# Self-test: nanobody mutations against a DUF4180 domain protein

The target is a DUF4180 domain-containing protein from Actinomycetes; the sequence shown may be one domain of it. The binder is a nanobody of 125 residues. Both chains are numbered sequentially. Every structure and every binding effect here is computed, and none has been tested in the laboratory.

Target sequence: MTPPVRAAYGSPIFRRAWEKVLRAMPEKLVDLHGIRAVALDPYGERIRGERDAVDLVGVALGYDADMLVIPAGRFHDDFFRLSTRVAGDVVLKFQMYRIRVAVVGDISRHVARSSALRDFVAETNRGDGFWFVATEEELDARLAARTASGPATVP

Starting design: QVQLVESGGGLVQAGGSLRLSCAASGRTDRIYVMGWFRQAPGKEREFVAAIVWNGGTTYYADSVKGRFTISRDNAKNTVYLQMNSLKPEDTAVYYCAALLELKGLSSDYDDNSYWGQGTQVTVSS

Predicted structure:
Amino acid sequence: MTPPVRAAYGSPIFRRAWEKVLRAMPEKLVDLHGIRAVALDPYGERIRGERDAVDLVGVALGYDADMLVIPAGRFHDDFFRLSTRVAGDVVLKFQMYRIRVAVVGDISRHVARSSALRDFVAETNRGDGFWFVATEEELDARLAARTASGPATVP
Amino acid sequence: QVQLVESGGGLVQAGGSLRLSCAASGRTDRIYVMGWFRQAPGKEREFVAAIVWNGGTTYYADSVKGRFTISRDNAKNTVYLQMNSLKPEDTAVYYCAALLELKGLSSDYDDNSYWGQGTQVTVSS
Repeated sequence: MTPPVRAAYGSPIFRRAWEKVLRAMPEKLVDLHGIRAVALDPYGERIRGERDAVDLVGVALGYDADMLVIPAGRFHDDFFRLSTRVAGDVVLKFQMYRIRVAVVGDISRHVARSSALRDFVAETNRGDGFWFVATEEELDARLAARTASGPATVP
Repeated sequence: QVQLVESGGGLVQAGGSLRLSCAASGRTDRIYVMGWFRQAPGKEREFVAAIVWNGGTTYYADSVKGRFTISRDNAKNTVYLQMNSLKPEDTAVYYCAALLELKGLSSDYDDNSYWGQGTQVTVSS
């Protein structure tokens, strides 16, 4: 049994100590079912093209992370319009560096207006390198299912 | 999962300087942020400074900006707090803290935090 938050050294654990200080930080380092991931803040700079993808690869590599979790709202609308080629360029860049990506959020307004985007999302979701999921719970379930069927990562 | 050992506290005259050190051991490969907090008698603990392990971005409380500098030595898993132009108001117990990678997307920061025992800094007039 873990003792109360007042640890053995007699000091209280400071409630919400990091929360107030760190809420403006651009990323969080997380462990998702044994995968070291960087979760991006929903209010950061928009991802407009492959240059932004390269910058994010750098962030992931700096943490020695294998995955990025990116809120859907971080993408510029051009990403969801396939004629711009932004989505293809961005996905390819992450593939080249072997950084897995989960885009988390509701993209139904984009998918409803483009059968090409719907097909693109379905195709990428069949792989294991770039996923579109509606919620954090869906991401958790997908990663849990992957772990149950034979994880590739050793700690 | 990490142990933190602080040093460098003491008694100093106003206007003087001190350098605090905090060495981390254990699961140091999981460190995300390290920092310093302080608590004066009868007051709530307050944030002083933090450094993000990746890239070394720093954050400071307004009360110490320009006077205190946080830095790190990756090879020694150690953070430092250089405190210059000390004032009697800086008198407090200073605590080193480490925040490790969070367990899941909704994990509480406090569940992943580790704390040192604290070191007394006393600034006399």

In the model, the starting design sits against a target helix and the strand that follows it. Binder residues Val33, Phe37, Ala97 and Leu99 surround the target's Trp18, while framework residues Arg45, Tyr95 and Trp115 reach its Phe14. The third loop (CDR3) runs beside the target strand, where Leu102 and Gly104 pair backbone to backbone with it. Tyr32 and Val52 cover the target's Met25 and Tyr63. At each step, mutations are made to the best design so far, and the result replaces that design only if it ranks better.

## Step 1: G104K with D110T

Problem: In CDR3, Gly104 pairs through its backbone with the target's Asp31. Asp110 lies against Arg15, and its side chain hydrogen-bonds to the backbone of Arg16 and Ala17. Judge the G104K, D110T variant: does binding to the target drop?

Solution: Yes, it is predicted to drop, and the starting design stays the best so far. Lys104 keeps only a light touch on Val30, and Thr110 rests on Phe14 instead. Both positions lose their hydrogen bonds, which probably hurts, but the pair cannot show which mutation costs more.

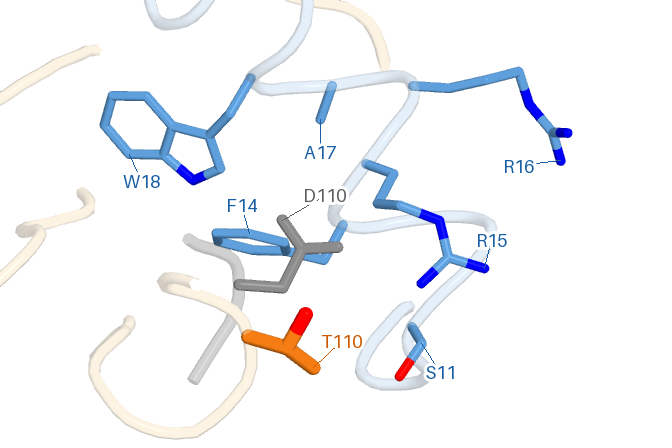
Close-up of D110T, with the old side chain gray, the new one orange and target residues Ser11, Phe14, Arg15, Arg16, Ala17 and Trp18 blue. Dashes in these pictures mark polar contacts in a single prediction; some don't hold up in repeat predictions, and the text doesn't count them.

## Step 2: G35K

Problem: Gly35, at the end of CDR1, has only a slight contact with the target's Trp18. Predict the direction in which G35K shifts affinity for the target.

Solution: Downward; affinity is predicted to fall by a large margin, and the starting design remains the best so far. Lys35 hydrogen-bonds to the backbone of Val21 and Ala24 and packs against Met25, but the whole binder now sits differently. A long, charged side chain probably does not fit where glycine had none.

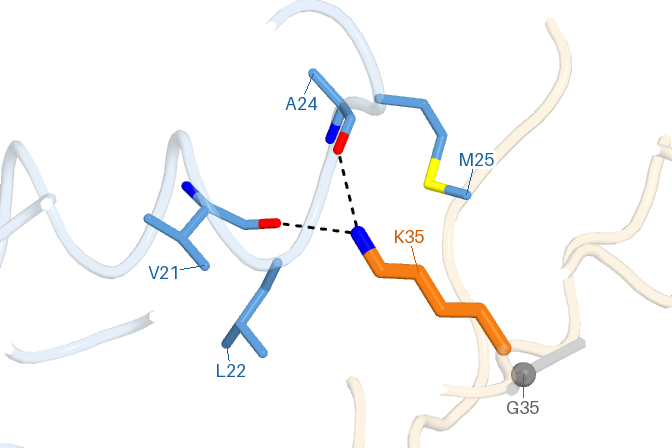
Close-up of G35K, the old binder laid onto the new pose, with target residues Val21, Leu22, Ala24 and Met25.

## Step 3: Y32F

Problem: Tyr32 in CDR1 lies on the target's Met25, Lys28, Leu29 and Tyr63, and its side chain hydrogen-bonds to the backbone of Glu27. Say what Y32F does to the interaction with the target.

Solution: It is predicted to tighten the interaction, and the variant becomes the best design so far. Phe32 gives up the hydrogen bond but keeps the four packing contacts and adds Leu22. A ring without a polar hydroxyl likely suits these mostly greasy surroundings better.

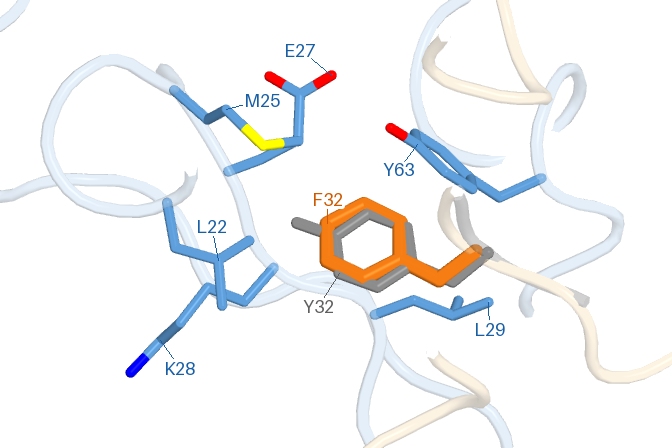
Close-up of Y32F, with target residues Leu22, Met25, Glu27, Lys28, Leu29 and Tyr63.

## Step 4: L102A with S106P

Problem: Leu102 in CDR3 packs on the target's Lys28, and its backbone pairs with Leu29 and Asp31. Ser106, further along the loop, only grazes Glu136. Judge the L102A, S106P variant: does binding to the target drop?

Solution: Yes, a drop is predicted, and Y32F stays the best design so far. Ala102 keeps the backbone pairing but not the packing on Lys28. Pro106 gains contacts with Ala39 and Glu136 and a backbone hydrogen bond to Lys28, yet the pose shifts and Gly104 loses its pairing with Asp31. The smaller side chain at 102 may be part of the cost, though the two mutations are not separated.

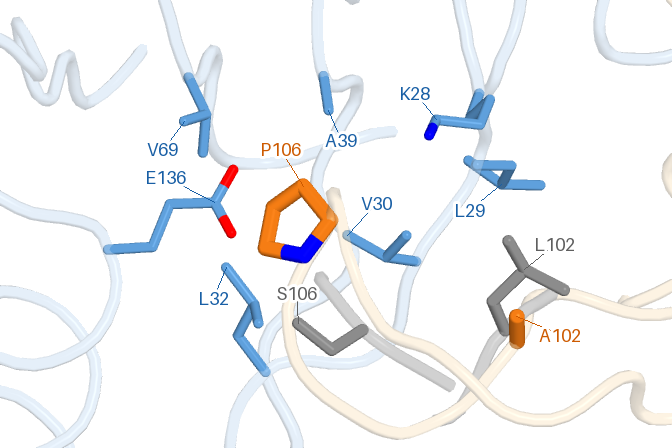
Close-up of L102A and S106P, with target residues Lys28, Leu29, Val30, Leu32, Ala39, Val69 and Glu136.

## Step 5: L102R with K103D

Problem: Leu102 again packs on Lys28 and pairs with the strand. Its neighbor Lys103 packs on the target's Asp31 and forms a salt bridge with it. Predict the direction in which L102R, K103D shifts affinity for the target.

Solution: Downward; a large loss of affinity is predicted, and the best design so far is unchanged. Arg102 keeps the backbone pairing and moves its packing to Val30, while Asp103 puts a negative charge near Asp31, also negative. That repulsion is a likely contributor, but the mutations come together, so the blame cannot be assigned.

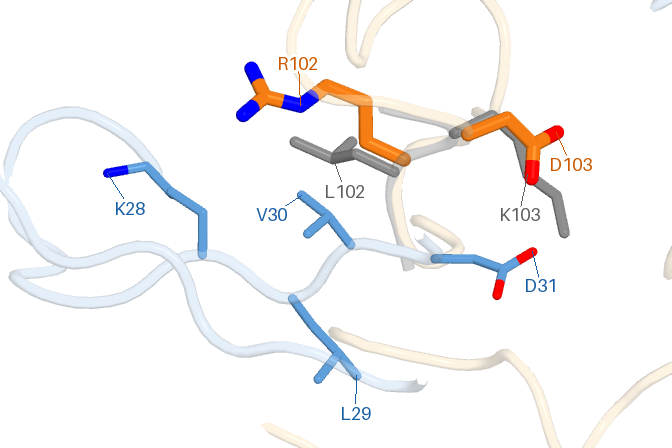
Close-up of L102R and K103D, with target residues Lys28, Leu29, Val30 and Asp31.

## Step 6: G104H

Problem: Gly104 pairs backbone to backbone with the target's Asp31, and here it changes alone. Say what G104H does to the interaction with the target.

Solution: It is predicted to loosen the interaction greatly, so the best design so far stands. His104 loses the pairing and has just a faint contact with Val30. The pose shifts, and Phe32 loses Leu22 and Lys28. A bulky side chain probably gets in the way of the close backbone approach that glycine allows.

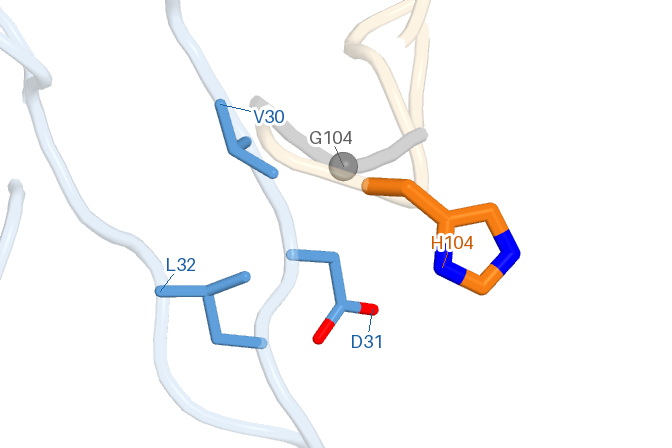
Close-up of G104H, with target residues Val30, Asp31 and Leu32.

## Step 7: R30G

Problem: Arg30 in CDR1 sits at the edge of the interface, in light contact with the target's Asp31 and Arg36. Judge the R30G variant: does binding to the target drop?

Solution: Yes, it is predicted to drop, and the best design so far is kept. Gly30 makes equally light contact with Leu29 and Arg36. Losing a positive charge near Asp31 may matter, but contacts this slight explain the result only weakly.

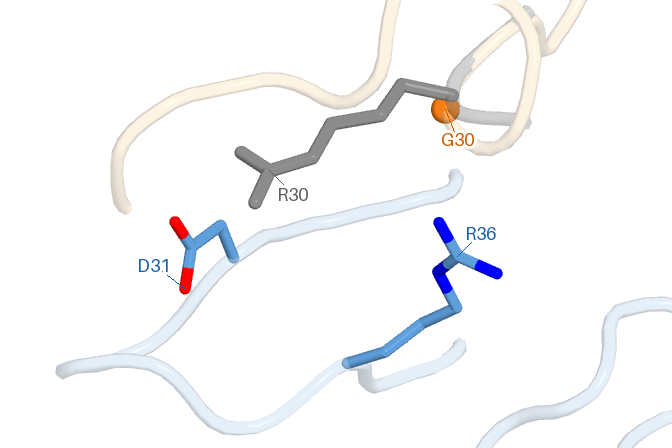
Close-up of R30G, with target residues Asp31 and Arg36.

## Step 8: L99S

Problem: Leu99 in CDR3 packs on the target's Trp18 and Leu22. Predict the direction in which L99S shifts affinity for the target.

Solution: Downward; the predicted loss is large, and the mutation is not carried forward. Ser99 still meets Trp18 but no longer reaches Leu22, and Asp29 elsewhere loses its backbone hydrogen bond to Arg36. A small, polar side chain is likely a poor filler between two greasy residues.

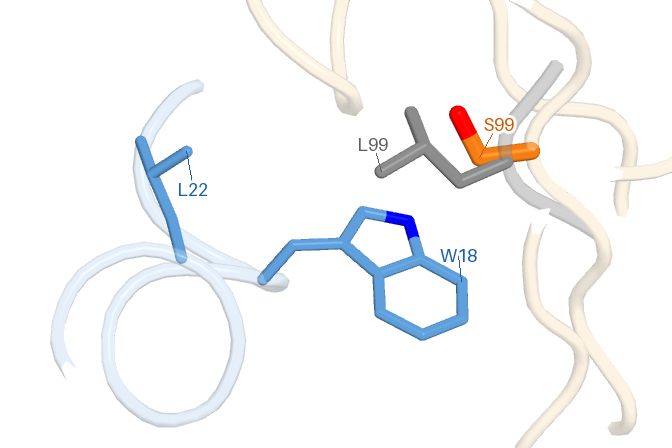
Close-up of L99S, with target residues Trp18 and Leu22.

## Step 9: V52H with S113R

Problem: Val52 in CDR2 packs on the target's Met25. Ser113, at the end of CDR3, hydrogen-bonds to Trp18. Say what V52H, S113R does to the interaction with the target.

Solution: It is predicted to loosen the interaction greatly, and the best design so far is retained. The model does not settle on a trustworthy placement for this variant, so there are no new contacts to read. Both replacements are larger and more polar, which may disturb the fit, but the cause and each mutation's share stay open.

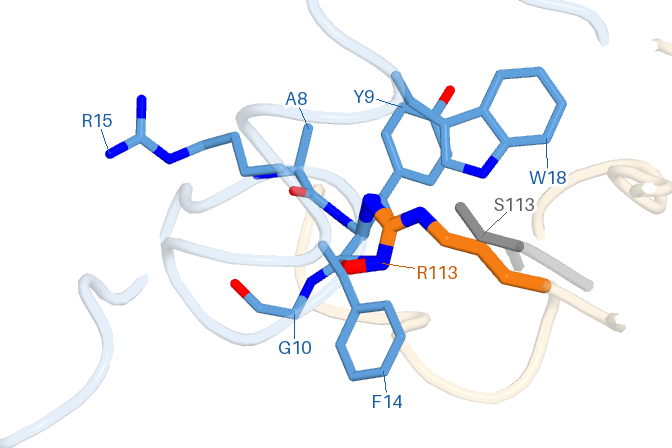
Close-up of S113R, with target residues Ala8, Tyr9, Gly10, Phe14, Arg15 and Trp18.

## Step 10: Y109P

Problem: Tyr109 in CDR3 packs on the target's Leu22. Judge the Y109P variant: does binding to the target drop?

Solution: No, it is predicted to climb, and Y109P joins Y32F in the best design so far. Pro109 still packs on Leu22. Elsewhere, Gln39 now meets Phe14 and Ser106 hydrogen-bonds to Glu136, while Asn54 loses Gly62. The contact at 109 itself is unchanged, so it does not explain the gain.

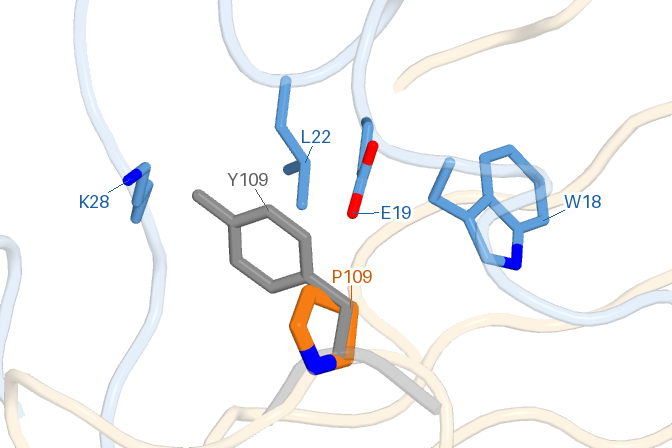
Close-up of Y109P, with target residues Trp18, Glu19, Leu22 and Lys28.

## Step 11: K103R

Problem: Lys103 packs on the target's Asp31 and forms a salt bridge with it. Predict the direction in which K103R shifts affinity for the target.

Solution: Neither direction; affinity is predicted to stay about the same, and the best design so far keeps its lysine. Arg103 only brushes Asp31, and the salt bridge is gone. The positive charge remains, which may be why little changes.

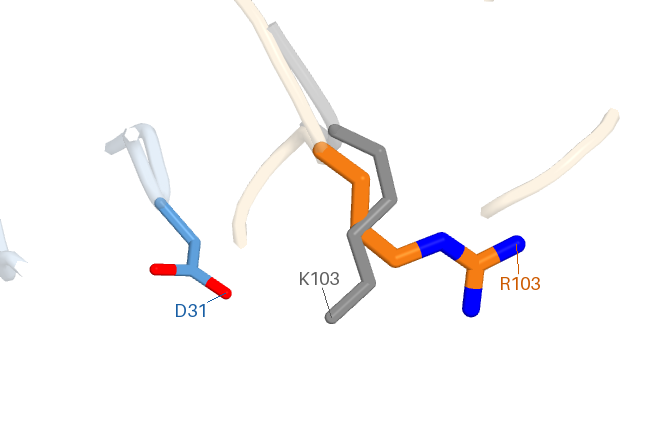
Close-up of K103R, with target residue Asp31.

## Step 12: D110W

Problem: Asp110 now packs on the target's Arg15, forms a salt bridge with it, and hydrogen-bonds through its side chain to the backbone of Arg16. Say what D110W does to the interaction with the target.

Solution: It is predicted to loosen the interaction greatly, and the best design so far is untouched. Trp110 covers Tyr9, Gly10, Phe14 and Arg15, while Arg45 loses its hydrogen bond to the backbone of Arg15. The broad new packing probably cannot make up for the lost negative charge beside Arg15.

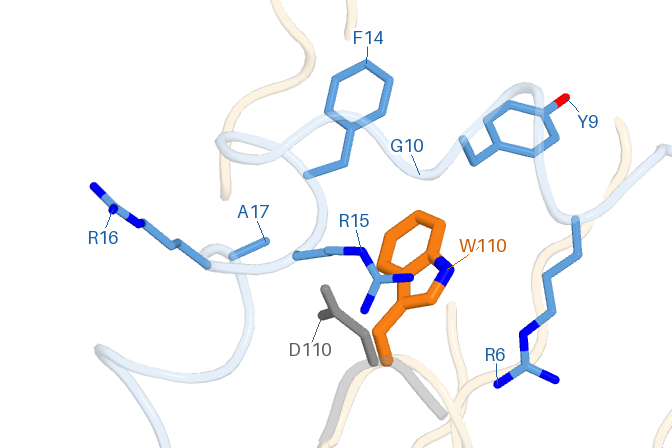
Close-up of D110W, with target residues Arg6, Tyr9, Gly10, Phe14, Arg15, Arg16 and Ala17.

## Step 13: G55V with E101M

Problem: Gly55 in CDR2 has no steady contact with the target. Glu101 in CDR3 packs on Leu29 and Asp31 and forms a salt bridge with Arg36, but its negative charge also lies close to Asp31. Judge the G55V, E101M variant: does binding to the target drop?

Solution: No, it is predicted to climb, and both mutations enter the best design so far. Val55 now packs on Tyr63, and Met101 packs on Leu29, Val30, Asp31 and Arg36. Asn54 gains a hydrogen bond to Arg36, while Lys103 loses its salt bridge. Removing a negative charge beside Asp31 likely helps, though the gain belongs to the pair.

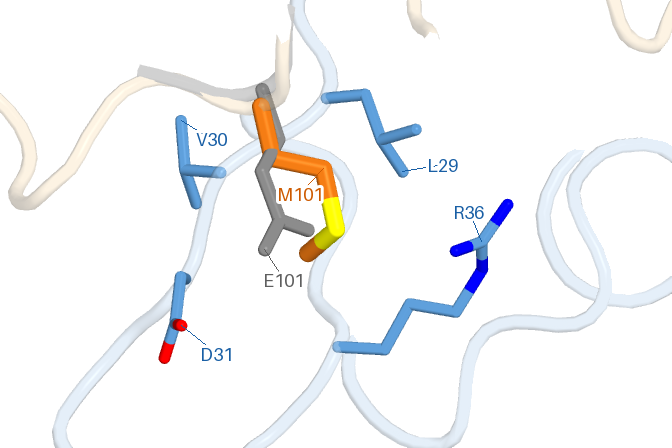
Close-up of E101M, with target residues Leu29, Val30, Asp31 and Arg36.

## Step 14: L99D

Problem: Leu99 packs on the target's Trp18 and Leu22. Predict the direction in which L99D shifts affinity for the target.

Solution: Downward; affinity is predicted to drop, and the best design so far keeps Leu99. Asp99 forms a salt bridge with Arg15 and still touches Trp18, but loses Leu22. The new salt bridge probably does not repay placing a charge in a greasy spot.

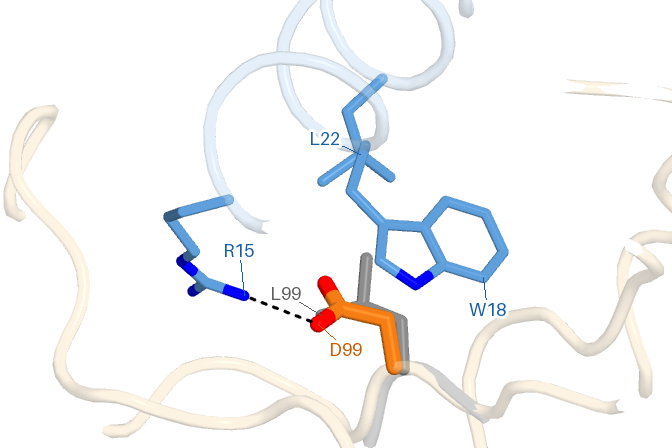
Close-up of L99D, with target residues Arg15, Trp18 and Leu22.

## Step 15: G35R

Problem: Gly35 touches the target's Trp18 only lightly. Say what G35R does to the interaction with the target.

Solution: It is predicted to loosen the interaction greatly, and the best design so far stays in place. Arg35 forms a salt bridge with Asp64, but in a different pose of the whole binder. The size of the side chain is again the likely problem.

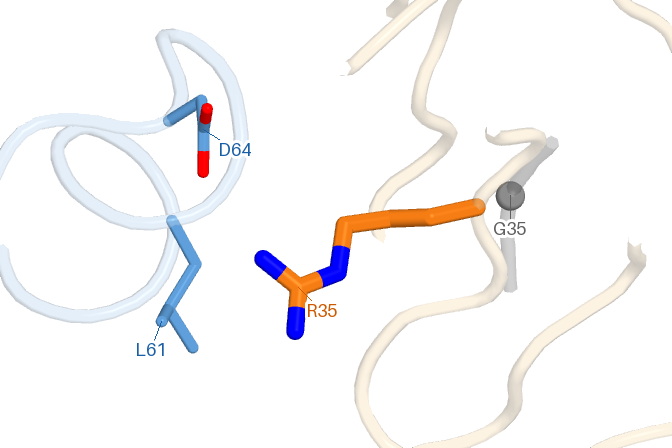
Close-up of G35R, the old binder laid onto the new pose, with target residues Leu61 and Asp64.

## Step 16: S106R

Problem: Ser106 in CDR3 hydrogen-bonds to the target's Glu136. Judge the S106R variant: does binding to the target drop?

Solution: No, it is predicted to hold steady, and Ser106 is kept. Arg106 packs on Glu136 and forms a salt bridge with it. The charges are well matched, so the contacts do not explain why no gain appears.

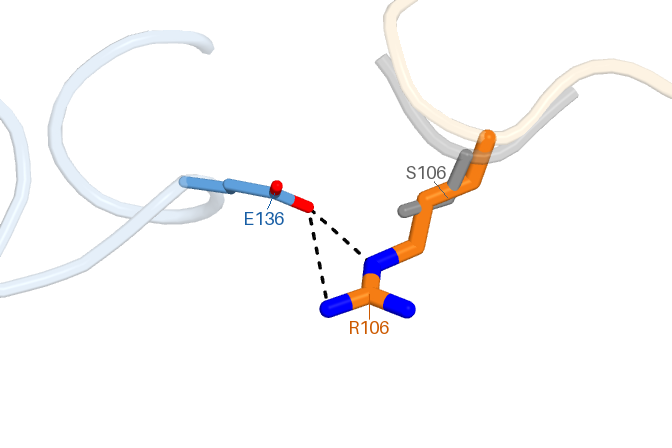
Close-up of S106R, with target residue Glu136.

## The best design overall

The best design is the one from step 13, carrying Y32F, G55V, E101M and Y109P. It is predicted to bind far better than the starting design.

Final design: QVQLVESGGGLVQAGGSLRLSCAASGRTDRIFVMGWFRQAPGKEREFVAAIVWNVGTTYYADSVKGRFTISRDNAKNTVYLQMNSLKPEDTAVYYCAALLMLKGLSSDPDDNSYWGQGTQVTVSS

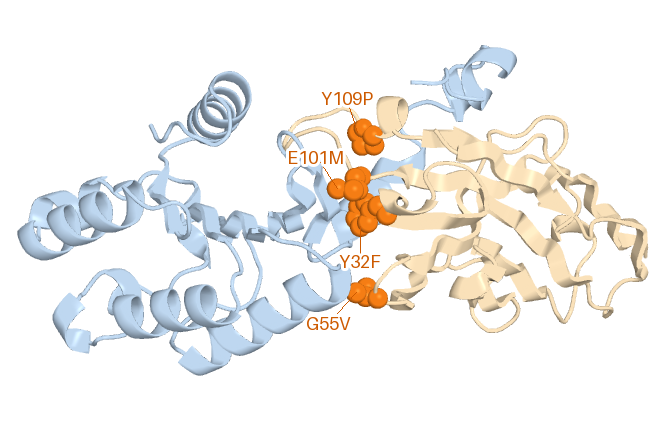
The whole final complex, with the target pale blue, the binder pale orange and the side chains that differ from the start as orange spheres.

## What this target wants from a binder

The predictions favor greasy side chains against the target's helix and Met25. Leu99 belongs against Trp18 and Leu22, where both serine and aspartate rank worse. Phe32 outranks tyrosine beside Met25 and Tyr63.

Along the target strand, the predictions favor glycine at 104: histidine alone costs a great deal, and lysine appears in a losing pair. Leu102 appears worth keeping, though it was only changed alongside a neighbor. Near the target's Asp31, negative charge looks unwelcome: E101M is part of a winning pair and K103D of a losing one. At 103, lysine and arginine rank about equally.

At 110, the predictions favor aspartate beside Arg15, since tryptophan fails alone and threonine fails in a pair. At 35, they favor glycine, because long, charged side chains change the pose. Position 106 tolerates serine or arginine facing Glu136. Proline at 109 is favored for reasons the contacts do not reveal.